The site on this PadR-family transcriptional regulator posed a mixed chemical problem: a binder had to cover a helical surface of aromatic rings, glycine and proline while also accommodating the arginine and lysine side chains of the neighboring strands. All structures and binding effects described here were predicted by computation, and none was measured in the laboratory.

Target sequence: MPTAKPDLLHGTLDLLILRALALGALHGWAVSKRIQEMSRDVLRVNQGSLYPALYRLEDRGWITGDDGTSPEGRRIKLYRLTAAGRRQLTQEVAAWRLFSGAVENVLGTT

Starting sequence of the 93-residue minibinder: GLSVDEARDRLKAVAFKFLEEVENMEDPRDEKKIEAIGKKYEKKLKKLHKKLSKKISSEKDKKLADKHYSDFDDMINDYENKYLLIAKELKAQ

This is the structural model for those sequences.
Amino acid sequence: MPTAKPDLLHGTLDLLILRALALGALHGWAVSKRIQEMSRDVLRVNQGSLYPALYRLEDRGWITGDDGTSPEGRRIKLYRLTAAGRRQLTQEVAAWRLFSGAVENVLGTT
Amino acid sequence: GLSVDEARDRLKAVAFKFLEEVENMEDPRDEKKIEAIGKKYEKKLKKLHKKLSKKISSEKDKKLADKHYSDFDDMINDYENKYLLIAKELKAQ
């Protein structure tokens, strides 16, 4: 039987965006591609959630969107992680590992 | 008056119609059509934003709606650039 790809758990999208940008600056559409690649196509990023999340993270100062122009003269925007965003990512990863580890302990209890 | 959340949702719907149209093109190599679709939806988004902004009474809420418009305008442009890059790569094969 084919299995449907899982949707992102509520509240995890921001963590995944910060993590994707820690590897380098990206166009907005490339952030979703990076998350899908890093998860080996298990996670699906809803486009309706992606751009609002990017702008929310920018408003909080965790990422910055730098406006630029391509060699062809087209407007482009690259997102990159700020120092505050890197600190937030460290905190979110630690919290996630504590939570997921606790869940795995419960699931492994015999 | 019109709520900011309602304005955002209507602007969002225009941006998603842009994605639907560009992603369902018969010939993904057709750069001119990608650009035409992008221009079409940028105009639709701008017109809709102007109409919705008139219905918002609070200056604070108008500023929030302006931000939503800018976000979705950036989204349309960003995906237009993506599909133009894909079109160029396909033509180079």

The binder faced the target mainly through helix 3, with further contacts from K12 and F16 on helix 1. Each variant was made from, and compared with, the best design to that point, termed the incumbent. Mutations lay on binder helix 3 unless otherwise noted.

E80L was predicted to render the binder less potent than the incumbent. Both glutamate and leucine only grazed target R74, so direct contacts did not explain the loss, although longer-range charge attraction may have mattered.

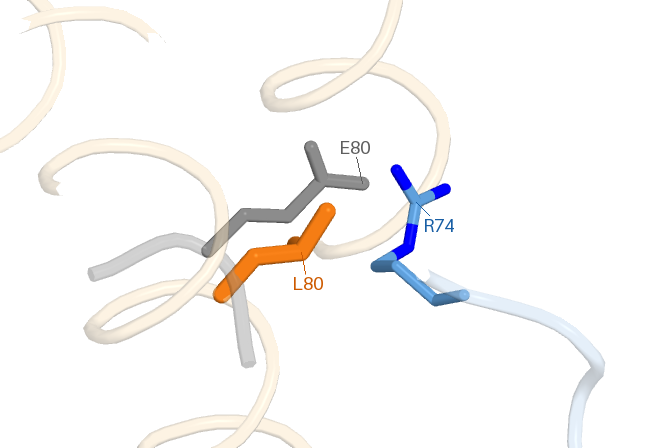
E80L is shown beside target R74, with the old side chain in gray, the new one in orange and target residues in blue. Dashes in these pictures mark polar contacts in a single prediction; only those that persist from model to model count as bonds in the text.

When D74W was modeled, the stability of the complex was essentially unaffected. Salt bridges to target R75 and K77 gave way to packing against target D67, R75, I76 and K77. The broad indole ring may have compensated for the lost ion pairs, but D74 was retained.

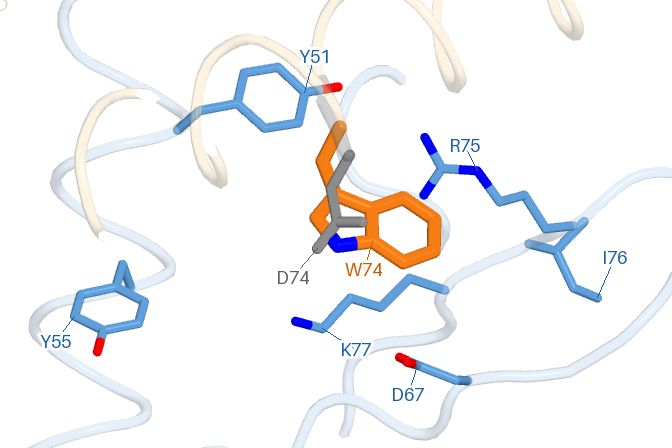
D74W is shown with target Y51, Y55, D67, R75, I76 and K77.

For D74E with D78S, the binding prediction was greatly weakened. The aspartates had supplied salt bridges to target R75 and K77 (D74) and a hydrogen bond and packing with target Y51 (D78). The variant could not be placed reliably on the target, and the two effects could not be separated.

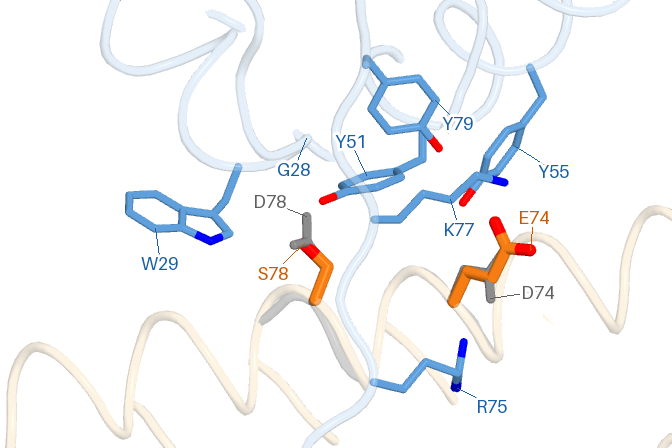
D74E and D78S are overlaid on the earlier design's pose near target Y51, R75 and K77.

D78V with K88Q was expected to make the binder far less potent. The pair removed the carboxylate that bonded to target Y51 and the charge that paired with target E72. No dependable binding arrangement emerged, so the new contacts were unknown.

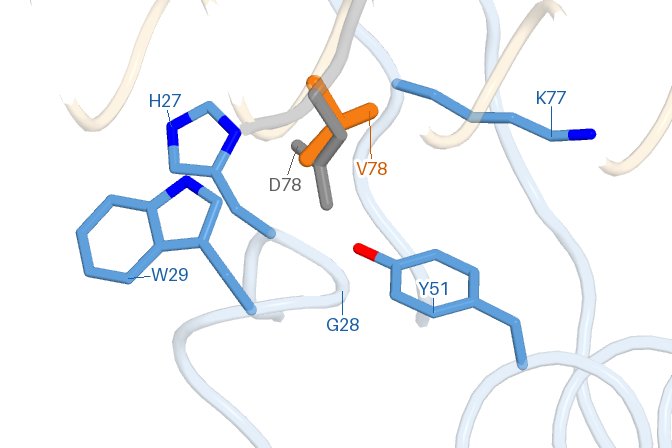
D78V is overlaid on the earlier design's pose near target G28, W29 and Y51.

When D71A was modeled, the complex was strongly stabilized, and this variant became the incumbent. D71 had rested against target Y55 and made a backbone hydrogen bond to it, whereas alanine sat against target Y51 and P52. Binder S70 also gained contact with target Y55, and binder F72 with target P52. A methyl group plausibly let the helix settle onto this largely nonpolar patch without the cost of burying a charge.

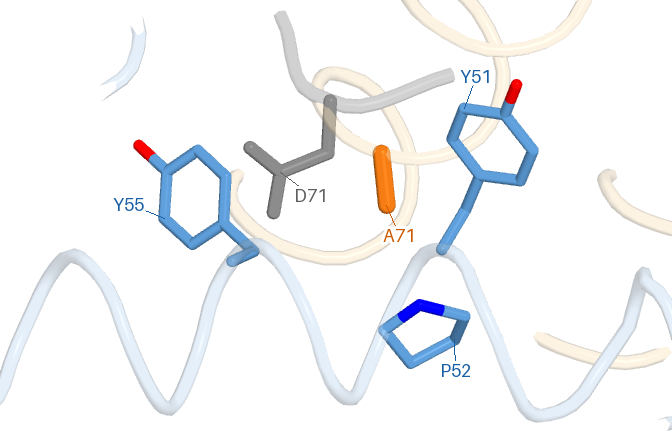
D71A is shown with target Y51, P52 and Y55.

For N81W, predicted binding was weakened relative to the new incumbent. Asparagine had hydrogen-bonded to target R74 and the backbone of target R75; tryptophan instead lay against target H27, W29, S70 and I76. Neither this packing nor a new salt bridge from binder E42 to target R74 appeared to repay the lost bonds.

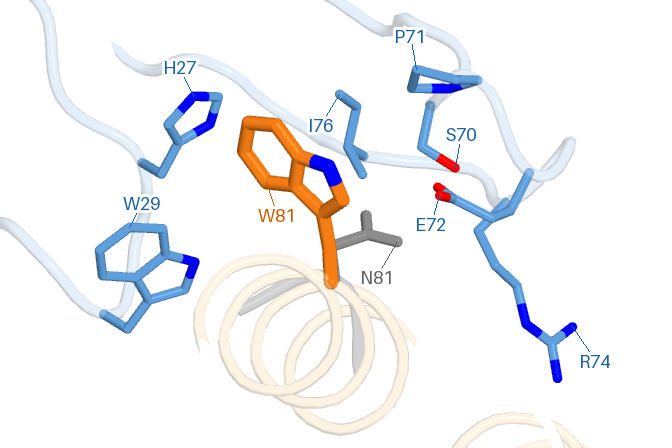
N81W is shown with target H27, W29, S70, R74 and I76.

M75W was predicted to lower the binder's potency. Tryptophan kept methionine's contacts with target Q47 and Y51 and added target G48. Binder D78 gained packing and a backbone hydrogen bond with target W29, while binder Y79 stopped packing against target Q47, suggesting that the bulky ring disturbed its neighbors.

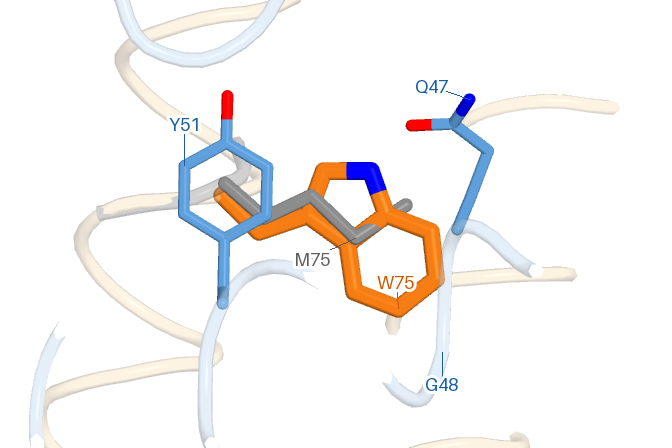
M75W is shown with target Q47, G48 and Y51.

When D74E and N81M were modeled together, the complex was strongly destabilized. Glutamate kept the salt bridge to target R75 and touched target Y51, Y55 and K77, but no longer formed an ion pair with that lysine. Methionine exchanged the hydrogen bonds of N81 for contact with target H27 and I76. Either loss of polar pairing could have contributed.

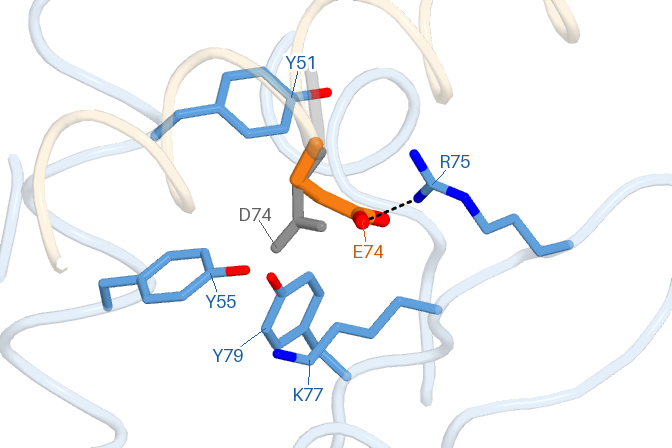
D74E is shown with target Y51, Y55, R75 and K77.

For M75V, the binding prediction was much poorer. Valine still touched target Q47 and Y51, while binder L19 reached target Q47 and binder D78 bonded to the backbone of target G28. These contacts did not account for the decline; valine's low helix propensity may have played a part.

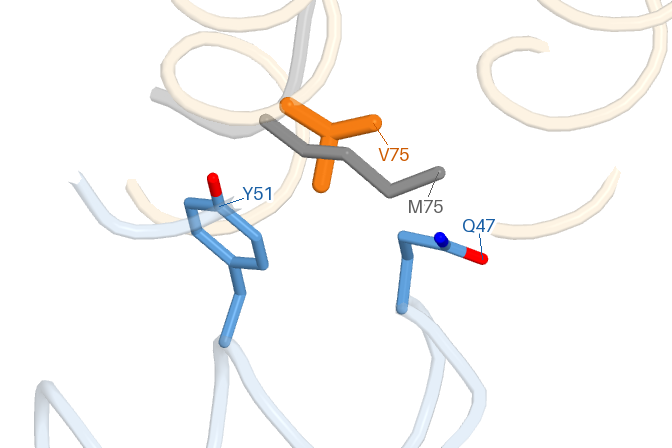
M75V is shown with target Q47 and Y51.

F72Q with Y83L was expected to leave the binder far less potent. Phenylalanine had covered target G48 and P52, which glutamine scarcely reached, and neither residue at position 83 made persistent target contact. Binder F16 lost contact with target Q47, and binder Y79 lost both its hydrogen bond to that residue and its packing with target W29. Reduced nonpolar cover was a plausible cause, although an indirect effect of Y83L could not be excluded.

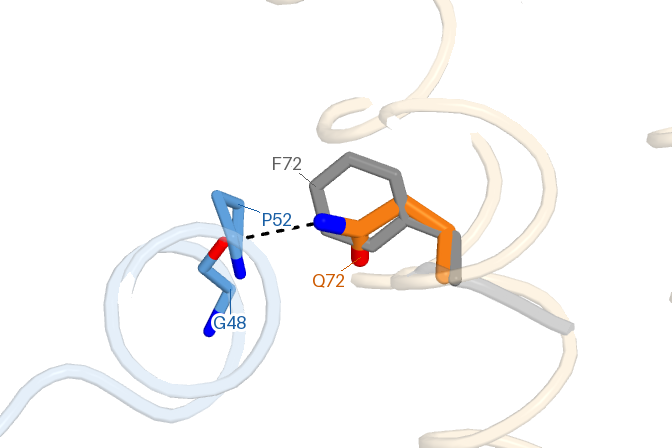
F72Q is shown with target G48 and P52.

When D74L and D78F were modeled, the complex was severely destabilized and had no well-defined geometry. Hydrophobic side chains could reproduce neither the salt bridges to target R75 and K77 nor the hydrogen bond to target Y51, but each mutation's share of the loss was unresolved.

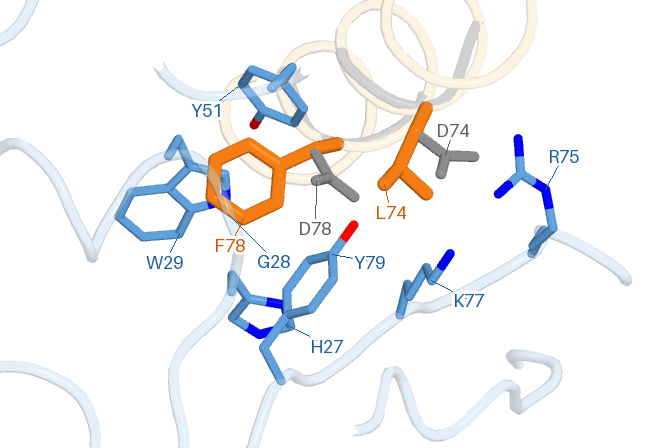
D74L and D78F are overlaid on the earlier design's pose near target W29, Y51, R75 and K77.

For F72Y with D78K, computed binding was far weaker. One mutation added a hydroxyl to the ring that had covered target G48 and P52, and the other reversed the charge beside target Y51. The binder's placement was too uncertain to assign new contacts, as in the earlier variants lacking D78.

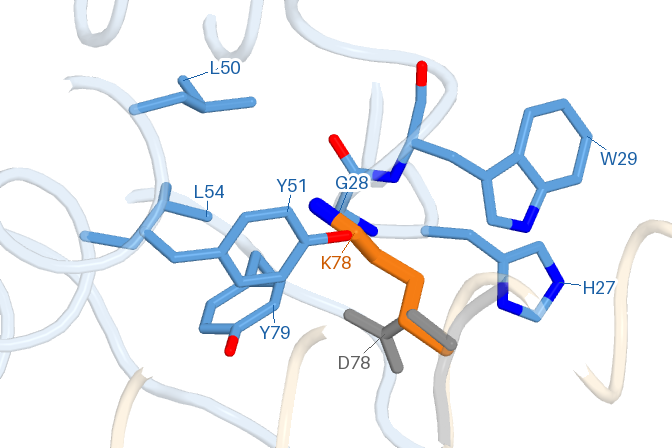
D78K is overlaid on the earlier design's pose near target G28, W29 and Y51.

N77D with Y79H was predicted to reduce potency sharply. Aspartate formed salt bridges with target R74 and R75 in place of asparagine's hydrogen bond to the R75 backbone. Histidine preserved packing with target W29, Q47 and Y51 but not the hydrogen bond to Q47. Binder K88 gained packing with target E72, and binder F16 lost it with target Q47. The added ion pairs apparently could not replace the hydrogen bonds, though neither mutation was tested alone.

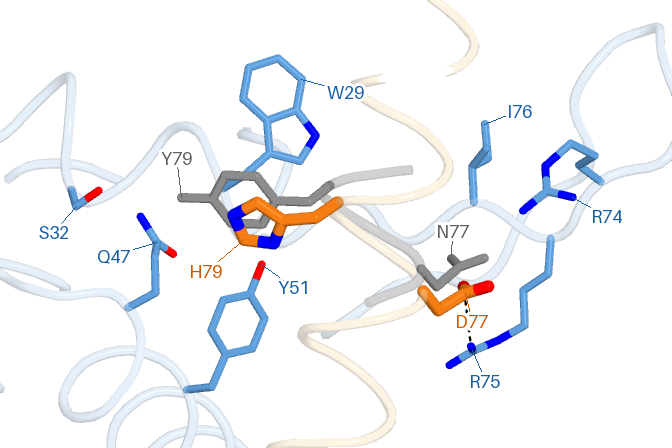
N77D and Y79H are shown with target W29, Q47, Y51, R74 and R75.

When M75L was modeled, the complex was destabilized. Leucine retained contact with target Q47 and Y51, and binder D78 gained a hydrogen bond to the backbone of target G28, so no lost contact explained the result. Together with the tryptophan and valine variants, it suggested that flexible, unbranched methionine fitted this space best.

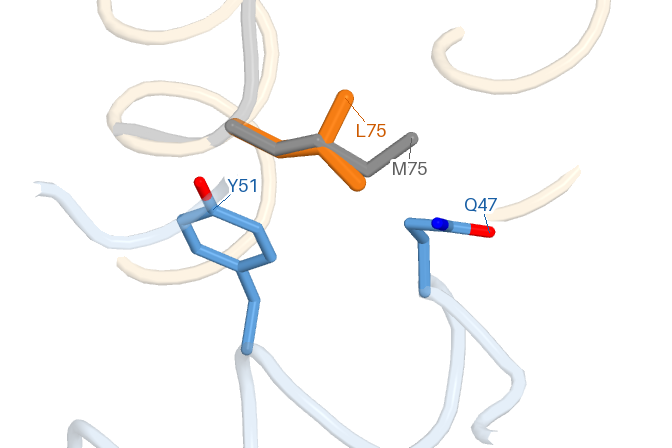
M75L is shown with target Q47 and Y51.

For K67H with Y79N, predicted binding improved, and both mutations were carried forward. Histidine stayed against target Y55 but lacked lysine's salt bridge to target D59. Asparagine kept the hydrogen bond to target Q47 while giving up tyrosine's packing with target W29, Q47 and Y51; binder F16 also lost contact with target Q47. These losses offered no clear reason for the gain, but implied that an aromatic ring was dispensable at binder position 79.

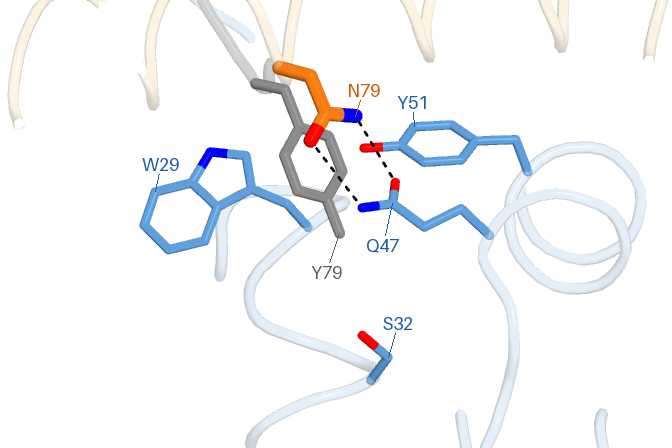
Y79N is shown with target W29, S32, Q47 and Y51.

D78N was expected to render the binder far less potent than this incumbent. Aspartate had packed against and hydrogen-bonded to target Y51, whereas the amide variant yielded no trustworthy bound structure. Because this single mutation nearly preserved shape, it pointed to a need for the carboxylate itself, consistent with every other replacement of D78.

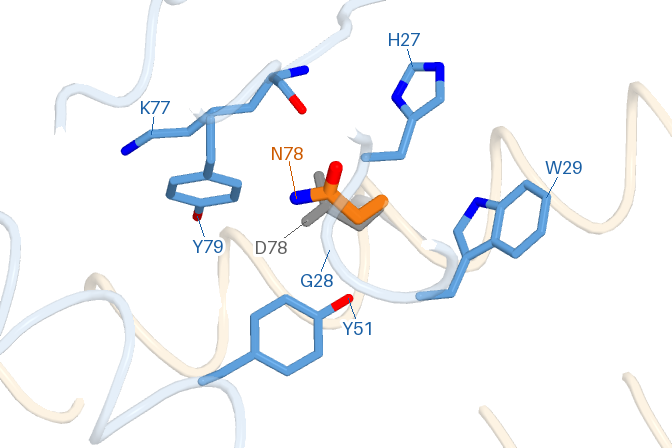
D78N is shown with target G28, W29, Y51 and K77.

When F16M on helix 1 was modeled with H67K, the complex was stabilized, and the variant became the incumbent. The restored lysine traded histidine's contact with target Y55 for the salt bridge to target D59, while methionine only brushed target G48, where phenylalanine had packed. Binder L19 reached target Q47, binder A71 exchanged contact with target P52 for target Y55, and binder D74 gained a hydrogen bond to that tyrosine. Either the recovered ion pair or the adjusted packing could have helped, so neither mutation could be credited alone.

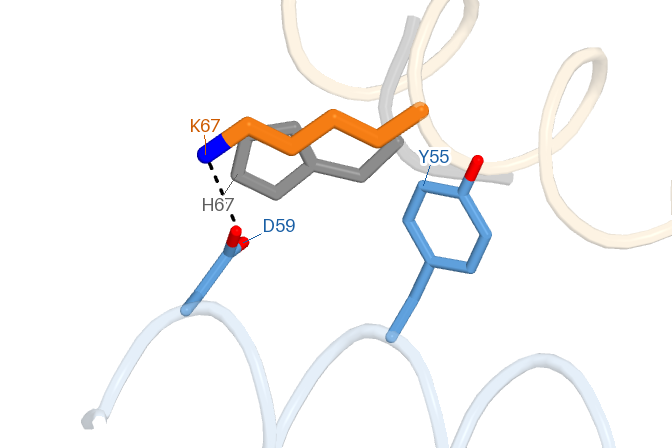
H67K is shown with target Y55 and D59.

This last variant was the best overall. It differed from the start by F16M, D71A and Y79N, had a confidently modeled interface, and was predicted to bind far better than the starting design.

Final sequence: GLSVDEARDRLKAVAMKFLEEVENMEDPRDEKKIEAIGKKYEKKLKKLHKKLSKKISSEKDKKLADKHYSAFDDMINDNENKYLLIAKELKAQ

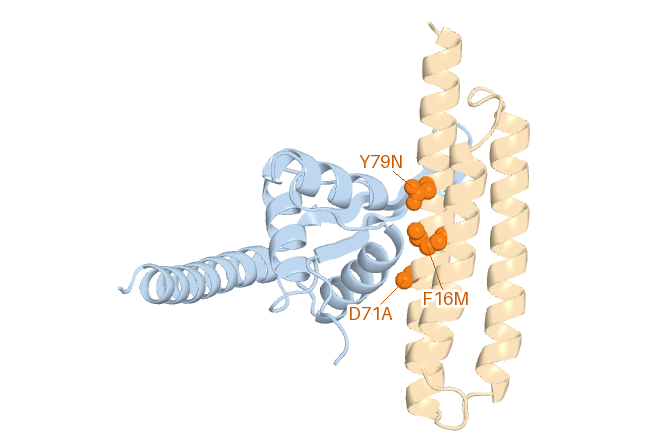
The final complex is shown with the target in pale blue, the binder in pale orange and the side chains that differ from the start as orange spheres.

Overall, the predictions favored a binder whose helix 3 met the target's G48, Y51, P52 and Y55 surface with well-fitted nonpolar groups: a small alanine at 71, a flexible methionine at 75 and, on evidence from paired mutations only, phenylalanine at 72. The clearest polar preference was for aspartate at 78, facing target Y51. Along the target's basic strand, the favored binder carried asparagines at 77 and 81 for backbone hydrogen bonds and acidic residues at 73, 74 and 80, although tryptophan was tolerated at 74 and position 73 was never varied. A hydrogen-bonding side chain at 79 for target Q47 and a lysine at 67 for target D59 rounded out the pattern. The predictions disfavored any tested replacement of D78, aspartate at 71, branched or bulky residues at 75, and hydrophobic substitutes at 80 or 81.